Designing a minibinder against Mobilitalea sibirica acylphosphatase

The target is acylphosphatase from Mobilitalea sibirica.

Target sequence: MILMKFLKKMRNEYVKYQVKNIRYPEFTSGCILRKKYVFSGRVQHVGFRKEVYLIAQKIGLTGWIQNRTDGKVEAQIQGEKSKIEFLIRYMKSLKRIRITNLEEKDITILNQDNDFTII

Starting binder: DLKNLLEKFLSYLKRKIKSGGKKESKEYKKFVEDFYKKLKKYLEKGGKDEEFKKLLEEFFEDMLEIEEKIEKKKQ

Backbone model:
């Protein structure tokens, strides 16, 4: 128990290192979109939510991300299309996280969504 | 930058192995000790950053599996 908590701390430090070292492309200006995602696979307890949170904070995406009781991860992500697409592409590239299925749906934007949170 | 992180992890692991409590499972202790030895060996040889990243990715992936193994023992 105590050792596992410590290993999770090490994982979080590694996630922060990864996000700090991301080379971001030039993002194209465009419409603000909001999308709902449901991620399936090895997506819980692997630092998935933390990594999404840190990237969203850095590039200005808003919304939320949450573990589901069925083992999936659900998120609503709002911002410019190019930034959302980058985030999803980046998360798919990680080997520690294995996304086996991804559901995507366009949803109505929230006019006063100012933060990205982990629920 | 990556080497500094890895040396920090090495120091963390060394302290936890040395101070290991009775409450920790044998599987967790073995898992941590094996990683500590592997990480130390790679740092002494001066491995490439990509090799270190791969090592860390595998370690954190395996961490989930060992947690599941321990939870099954409780049932």
């Amino acid at each position: 128990m105590i050792l596992m908590k410590f290993l999770k701390k090490m994982r979080n430090e590694y996630v922060k290192y990864q996000v700090k070292n991301i080379r971001y492309p030039e993002f194209t200006s465009g419409c603000i979109l909001r999308k709902k995602y449901v991620f399936s696979g090895r997506v819980q307890h692997v630092g998935f939510r933390k990594e999404v949170y840190l990237i969203a904070q850095k590039i200005g995406l808003t919304g939320w991300i949450q573990n589901r009781t069925d083992g999936k991860v659900e998120a609503q992500i709002q911002g410019e299309k190019s930034k959302i697409e980058f985030l999803i592409r980046y998360m798919k590239s990680l080997k520690r996280i294995r996304i086996t299925n991804l559901e995507e749906k366009d949803i109505t934007i929230l006019n006063q969504d100012n933060d990205f949170t982990i629920i | 930058d990556l080497k500094n992180l890895l040396e920090k992890f090495l120091s963390y692991l060394k302290r936890k192995i040395k101070s290991g409590g009775k409450k920790e499972s044998k599987e967790y202790k073995k898992f941590v000790e094996d990683f500590y030895k592997k990480l130390k060996k790679y740092l002494e040889k001066g491995g490439k950053d990509e090799e270190f990243k791969k090592l860390l990715e595998e370690f954190f992936e395996d961490m989930l599996e060992i947690e599941e193994k321990i939870e099954k023992k409780k049932q």

All structures and binding outcomes here are computed predictions, and none has been measured.

Candidate 1. What follows from Met63Gln/Ile66Leu in the binder's third helix? Met63 packs against target Met4, Leu7, Lys8 and Arg11, while Ile66 grazes Met4. Prediction: The pair is predicted to be harmless but brings no gain, so the starting design remains the running best. Gln63 keeps the Leu7 contact and hydrogen-bonds to Arg11, perhaps offsetting lost packing.

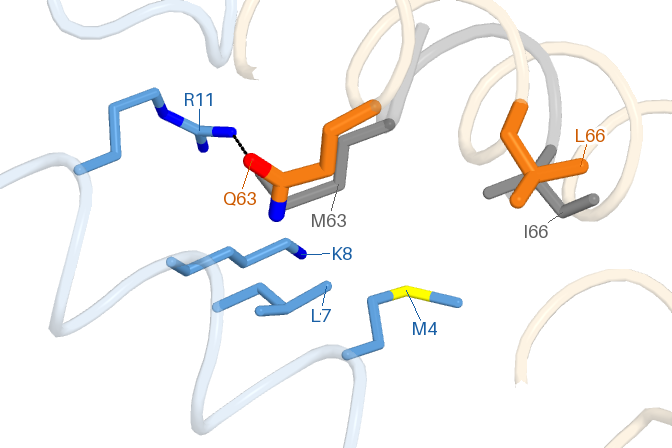
Met63Gln/Ile66Leu near target Met4, Leu7, Lys8 and Arg11, with old side chains gray, new ones orange and target residues blue. Throughout, dashed lines are the polar contacts of just the one model drawn; the text follows the consensus of the predictions, so the two can differ.

Candidate 2. How does Phe9Met/Phe60Tyr fare? Phe9, in the first helix, touches target Met10 and Glu13; Phe60, in the third, touches Met10, Arg11 and Tyr14. Prediction: The pair is expected to reduce affinity sharply and is dropped. No reliable complex emerges. Losing one ring or adding a polar hydroxyl to the other could disturb the packing around Met10.

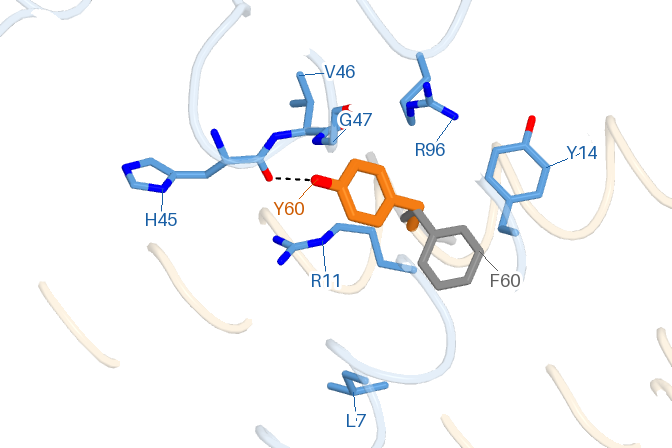
Phe60Tyr with target Leu7, Arg11, Tyr14 and His45.

Candidate 3. What about Phe9Trp/Glu61Ala? Phe9 lies against target Met10 and Glu13, and third-helix Glu61 forms salt bridges with target Arg42 and Arg98. Prediction: This candidate is superior by the score and becomes the running best. Trp9 packs on Met10 and Tyr14 and hydrogen-bonds to Glu13, which its larger ring and NH group allow. Ala61 trades the salt bridges for contact with target Arg96. Either substitution could be responsible.

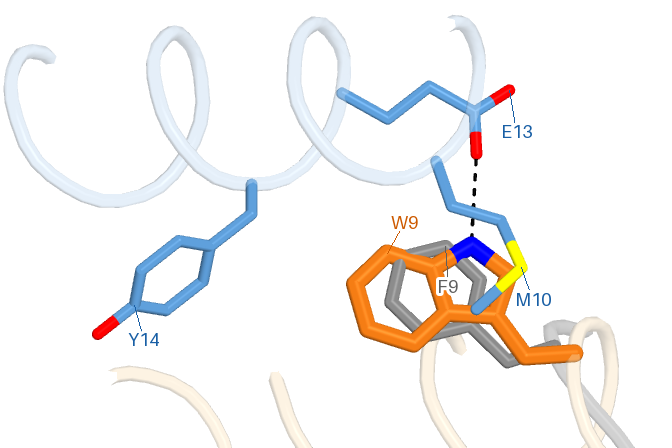
Phe9Trp with target Met10, Glu13 and Tyr14.

Candidate 4. What does Lys16Leu/Glu68Thr do? Lys16, in the first helix, rests on target Phe6; third-helix Glu68 has no lasting target contact. Prediction: The pair is predicted to improve binding and is carried forward. Leu16 touches both Leu3 and Phe6, plausibly suiting this nonpolar patch better than a charged lysine. Thr68 also lacks steady contact, though its contribution is not isolated.

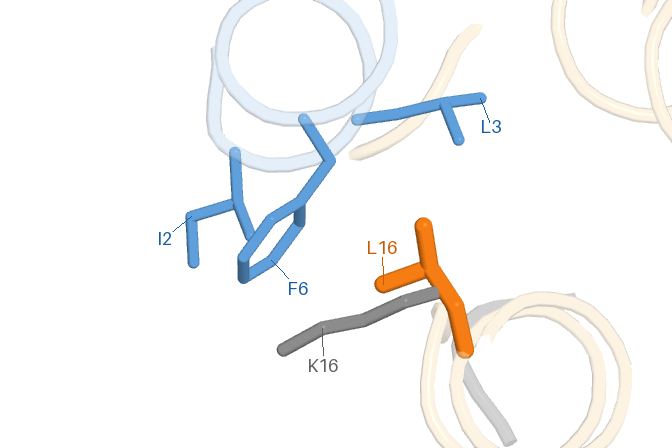
Lys16Leu with target Ile2, Leu3 and Phe6.

Candidate 5. How does Leu56Ile/Glu57Asp affect the third helix? Leu56 packs against target Tyr14. Glu57 hydrogen-bonds to target Tyr14, Gln18 and the backbone of Lys95 and Arg96, and forms a salt bridge with Arg96. Prediction: It is inferior by the score and is set aside. Ile56 still touches Tyr14, but Asp57 only brushes its neighbours. Aspartate keeps the charge yet seems too short for the network.

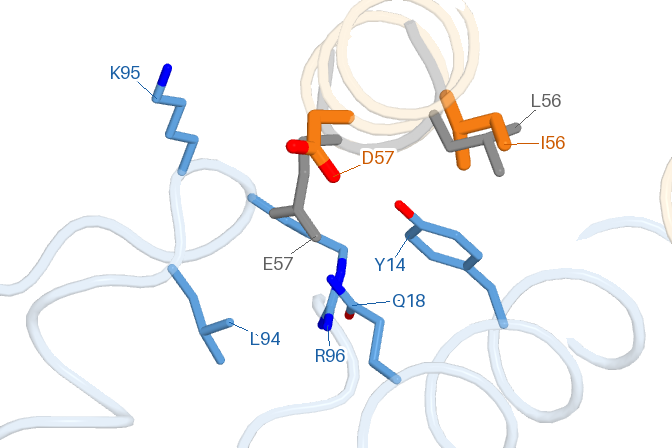
Leu56Ile/Glu57Asp with target Tyr14, Gln18, Lys95 and Arg96.

Candidate 6. What comes of Phe60Leu/Glu65Asp? Phe60 sits against target Met10, Arg11 and Tyr14, while third-helix Glu65 makes no steady contact. Prediction: The pair is predicted to be very harmful and is rejected. The model cannot place the binder with confidence. Leucine may be a poor substitute for the broad, flat ring.

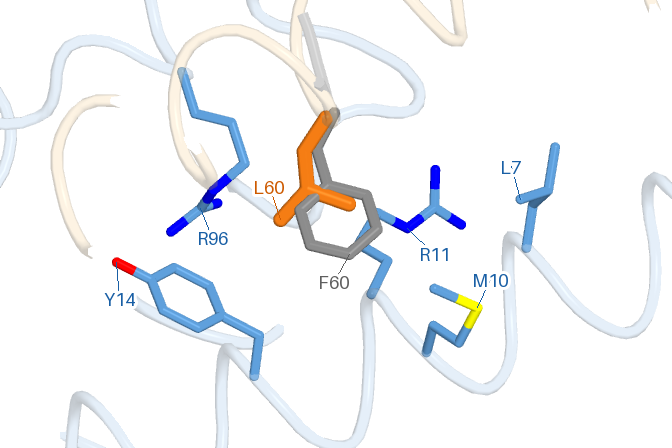
Phe60Leu with target Met10, Arg11 and Tyr14.

Candidate 7. And Trp9Lys/Glu57Trp? Trp9 engages target Met10, Glu13 and Tyr14, and Glu57 links target Tyr14 and Gln18 to the Arg96 loop. Prediction: Binding is predicted to be severely impaired, leaving the running best unchanged. No dependable binding mode is found. A charge replaces a packing ring and a ring replaces a hydrogen-bonding acid, so both sites may be mismatched.

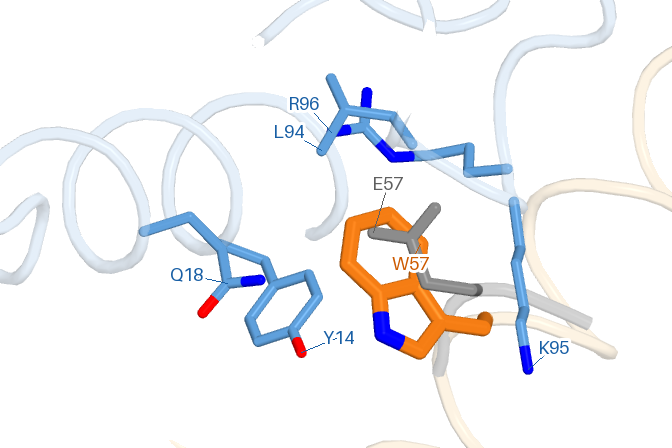
Glu57Trp with target Tyr14, Gln18, Lys95 and Arg96.

Candidate 8. What is the effect of Glu65Asp/Glu67Gln? Glu65 has no regular partner, and Glu67, further along the third helix, touches target Met4. Prediction: The score is essentially level, and neither substitution is kept. Asp65 remains unengaged and Gln67 still touches Met4. This tolerance of Asp65 points to Phe60Leu as the problem in candidate 6.

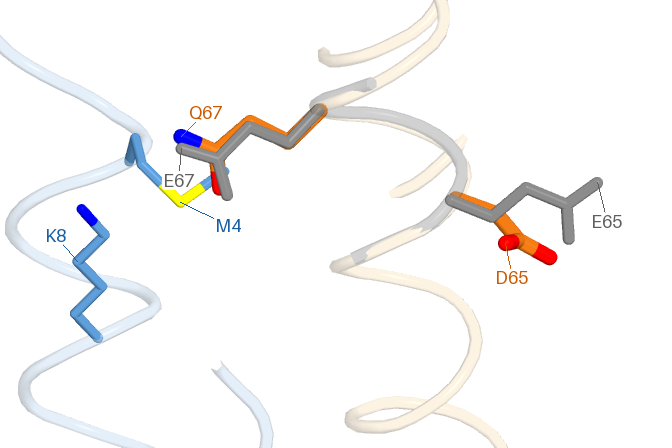
Glu65Asp/Glu67Gln with target Met4 and Lys8.

Candidate 9. Where does Glu57Lys/Phe60Leu lead? Glu57 pairs with target Arg96 within its hydrogen-bond network, and Phe60 contacts target Met10, Arg11 and Tyr14. Prediction: Affinity is expected to be greatly reduced, and the pair is discarded. No credible complex is obtained. Lysine could repel Arg96, but Phe60Leu might account for the result alone.

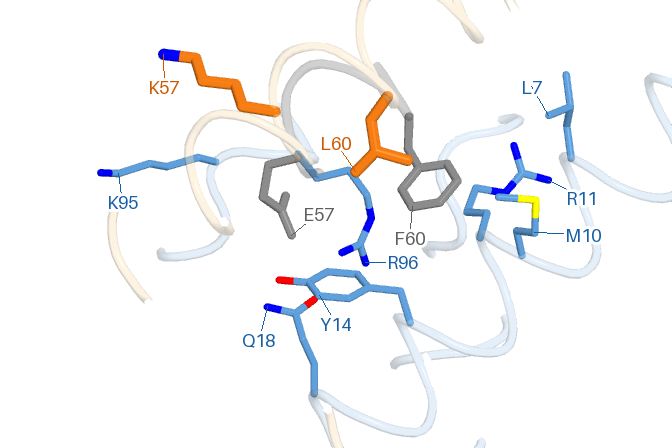
Glu57Lys/Phe60Leu with target Met10, Arg11, Tyr14, Gln18 and Arg96.

Candidate 10. How does Tyr28Phe/Ala61Glu compare? Tyr28, in the second helix, packs against target Met1, Leu3 and Met4; Ala61 touches target Arg96. Prediction: The pair is predicted to impair binding and is not adopted. Phe28 adds contact with Leu7, and Glu61 regains its salt bridges to Arg42 and Arg98. However, binder Glu57 loses its hydrogen bonds to Tyr14 and the Lys95 backbone. Glu61 may disturb that network, although the missing Tyr28 hydroxyl could also matter.

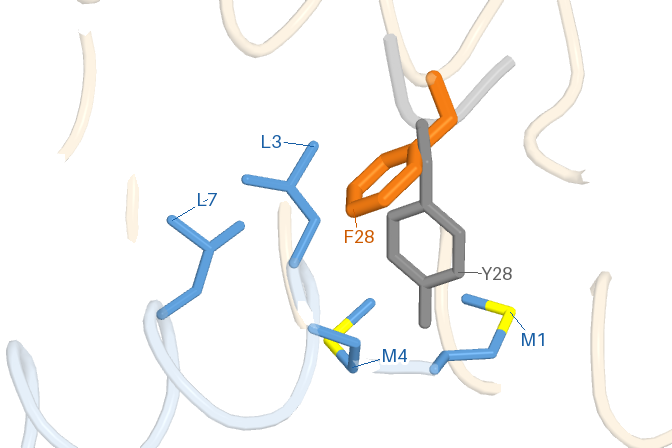
Tyr28Phe with target Met1, Leu3, Met4 and Leu7.

Candidate 11. What happens with Leu64Val/Glu67Gln? Leu64, in the third helix, meets the target loop at Arg42, His45 and Val46; Glu67 touches target Met4. Prediction: The pair is expected to enhance affinity and becomes the running best. Val64 touches only His45, Gln67 keeps Met4, and binder Lys53 gains contact with target Tyr17. Since Gln67 brought no gain in candidate 8, the smaller valine may be helping the helix settle against the loop.

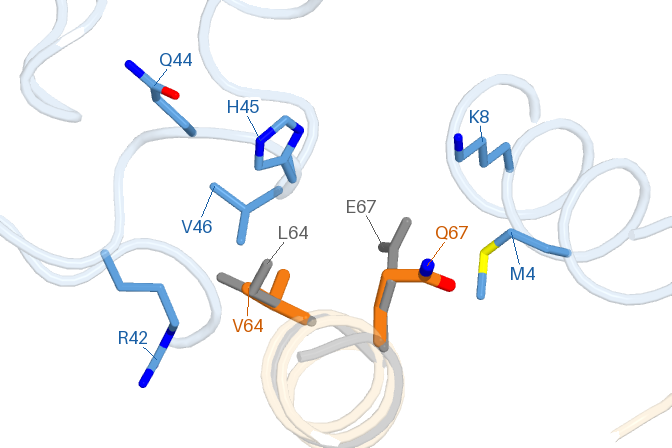
Leu64Val/Glu67Gln with target Met4, Arg42, His45 and Val46.

Candidate 12. How does the first helix respond to Tyr12Ile/Leu13Gln? Both original residues pack against target Phe6, and Leu13 also reaches Met10. Prediction: The result is far inferior by the score and is dropped. The binder shifts, with Ile12 losing steady contact and Gln13 lying against target Leu3. Removing a ring and adding a polar amide probably weakens the cover over this hydrophobic patch.

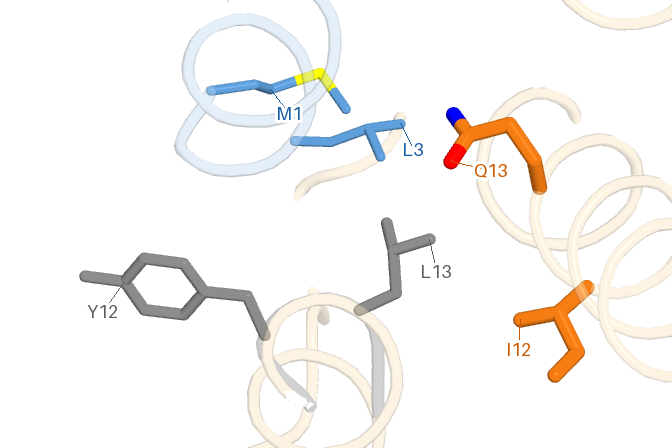
Tyr12Ile/Leu13Gln near target Met1 and Leu3, with the old binder overlaid on the new pose.

Candidate 13. What does Leu5Ala/Glu57Asn bring? Leu5, in the first helix, leans on target Glu13; Glu57 bonds to target Tyr14, Gln18, Lys95 and Arg96. Prediction: The pair is predicted to impair binding greatly and is rejected. Ala5 loses contact, and binder Lys8 and Trp9 lose their bonds to Glu13. Asn57 retains only Tyr14, probably lacking the reach and charge for the rest. Both losses may contribute.

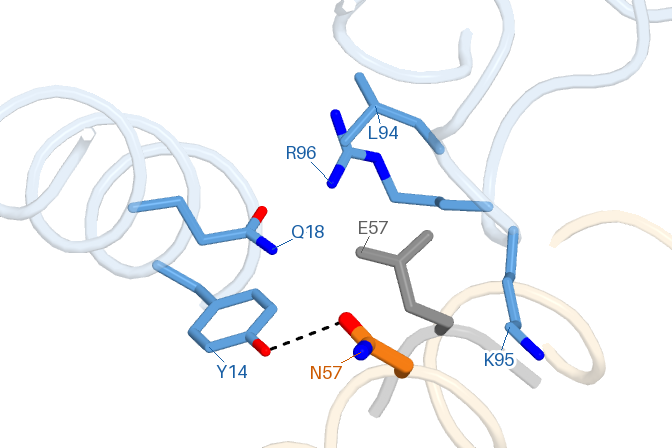
Glu57Asn with target Tyr14, Gln18, Lys95 and Arg96.

Candidate 14. What about Leu16Ile/Phe35Lys? Leu16 touches target Leu3 and Phe6, and second-helix Phe35 touches target Met10. Prediction: These substitutions are predicted to be harmful and are not kept. Ile16 preserves both contacts, whereas Lys35 makes no steady one. Losing a nonpolar ring beside Met10 is the likelier cause.

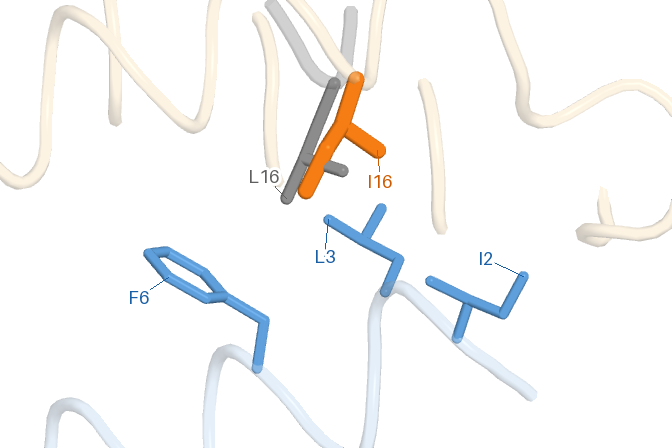
Leu16Ile with target Ile2, Leu3 and Phe6.

Candidate 15. How does Lys53Gln/Val64Ala fare in the third helix? Lys53 rests on target Tyr17, and Val64 on target His45. Prediction: The pair is predicted to be helpful and is carried forward. Gln53 only skims Tyr14 and Tyr17, while Ala64 packs against Arg42 and His45. Binder Glu65 gains a salt bridge to Arg42, and Gln67 reaches His45. Less bulk may let the helix approach the loop, though Gln53 could share the credit.

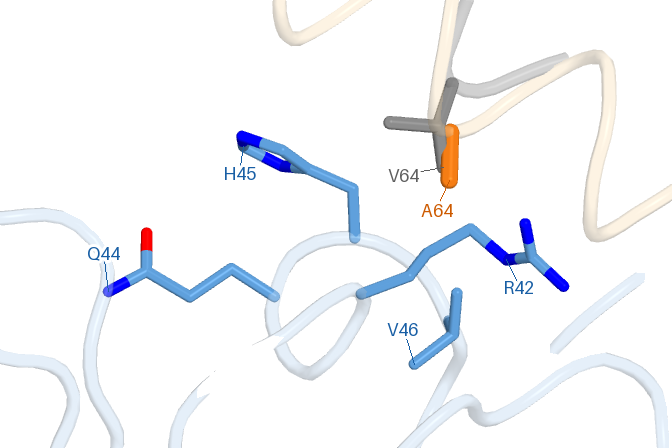
Val64Ala with target Arg42, Gln44, His45 and Val46.

Candidate 16. What results from Lys3Arg/Ala64Gly? Lys3, in the first helix, has no steady target contact; Ala64 touches target Arg42 and His45. Prediction: Affinity is expected to stay about the same, so the running best stands. Arg3 finds no partner, and Gly64 just grazes His45 and Val46. Avoiding bulk here may matter more than making contact.

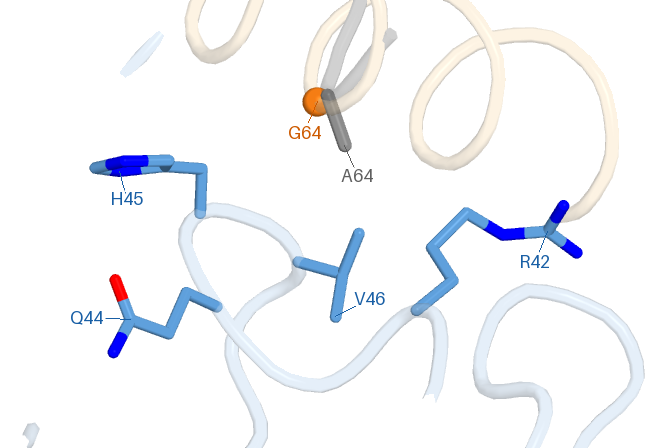
Ala64Gly with target Arg42, Gln44, His45 and Val46.

Candidate 17. And Phe60Leu/Ala64Gly? Phe60 packs against target Met10, Arg11 and Tyr14, and Ala64 against target Arg42 and His45. Prediction: This candidate is markedly inferior by the score and is discarded. The binder moves, Leu60 exchanges Met10 for Arg96, and Gly64 hardly meets the loop. Gly64 was tolerated in candidate 16, so losing the ring is the probable cause.

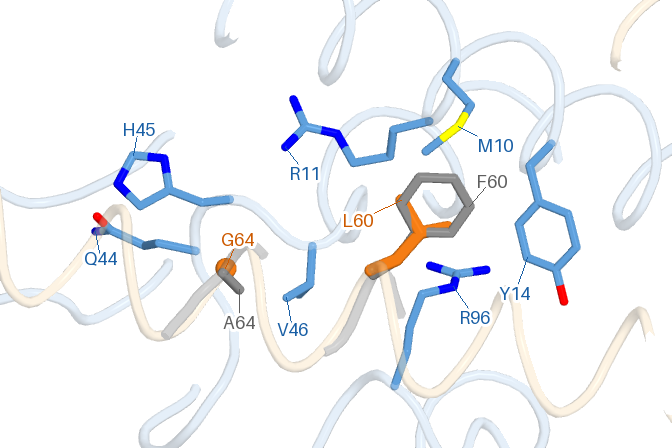
Phe60Leu/Ala64Gly with target Met10, Arg11, Tyr14, His45 and Arg96.

Candidate 18. What does Tyr12Phe/Glu65Lys do? Tyr12 lies on target Phe6, and Glu65 forms a salt bridge with target Arg42. Prediction: The pair is predicted to be harmless, without displacing the running best. Phe12 keeps the Phe6 contact, suggesting the hydroxyl is dispensable. Lys65 puts a like charge beside Arg42, and the contacts do not explain why this is tolerated.

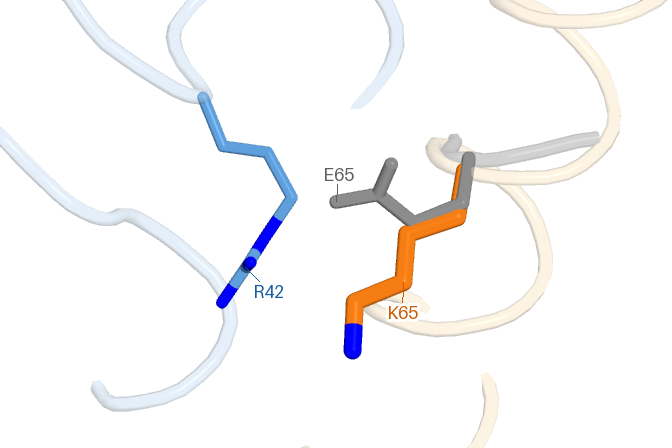
Glu65Lys with target Arg42.

The best design overall is candidate 15, which is far superior to the start by the score and has a confidently modelled interface. It carries Phe9Trp/Lys16Leu/Lys53Gln/Glu61Ala/Leu64Ala/Glu67Gln/Glu68Thr.

Final binder: DLKNLLEKWLSYLKRLIKSGGKKESKEYKKFVEDFYKKLKKYLEKGGKDEEFQKLLEEFFADMAEIQTKIEKKKQ

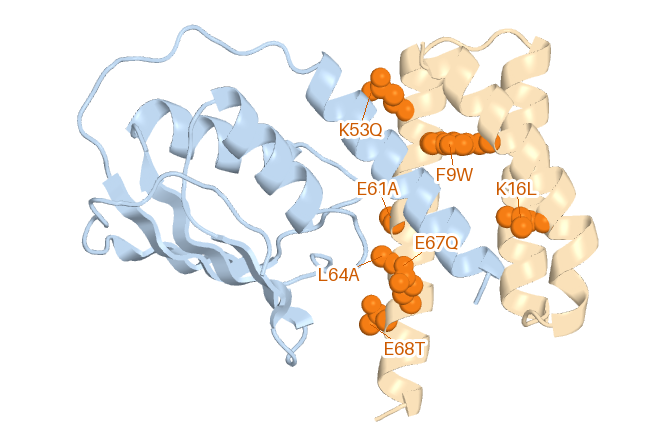
The whole final complex, with the target pale blue, the binder pale orange and side chains that differ from the start shown as orange spheres.

What does this target want from a binder? Because the substitutions came in pairs, individual preferences are inferences. The predictions favor nonpolar cover along the target's first helix: binder Phe60 against Met10, Arg11 and Tyr14; Trp9 against Met10 and Tyr14, with a hydrogen bond to Glu13; and an aromatic ring at binder position 12, with leucines at 13 and 16, around Phe6. They also favor keeping binder Leu5 and Phe35.

The main polar anchor appears to be binder Glu57, whose length and charge connect target Tyr14, Gln18 and the Lys95–Arg96 loop. Small side chains are favored at binder positions 61 and 64, facing target Arg42, His45 and Arg96. Positions 3, 63, 65 and 66 tolerate the changes tried.

The predictions argue against replacing binder Phe60 or Glu57, putting polar residues into the hydrophobic contacts with target Phe6 and Met10, and assuming that more salt bridges mean tighter binding.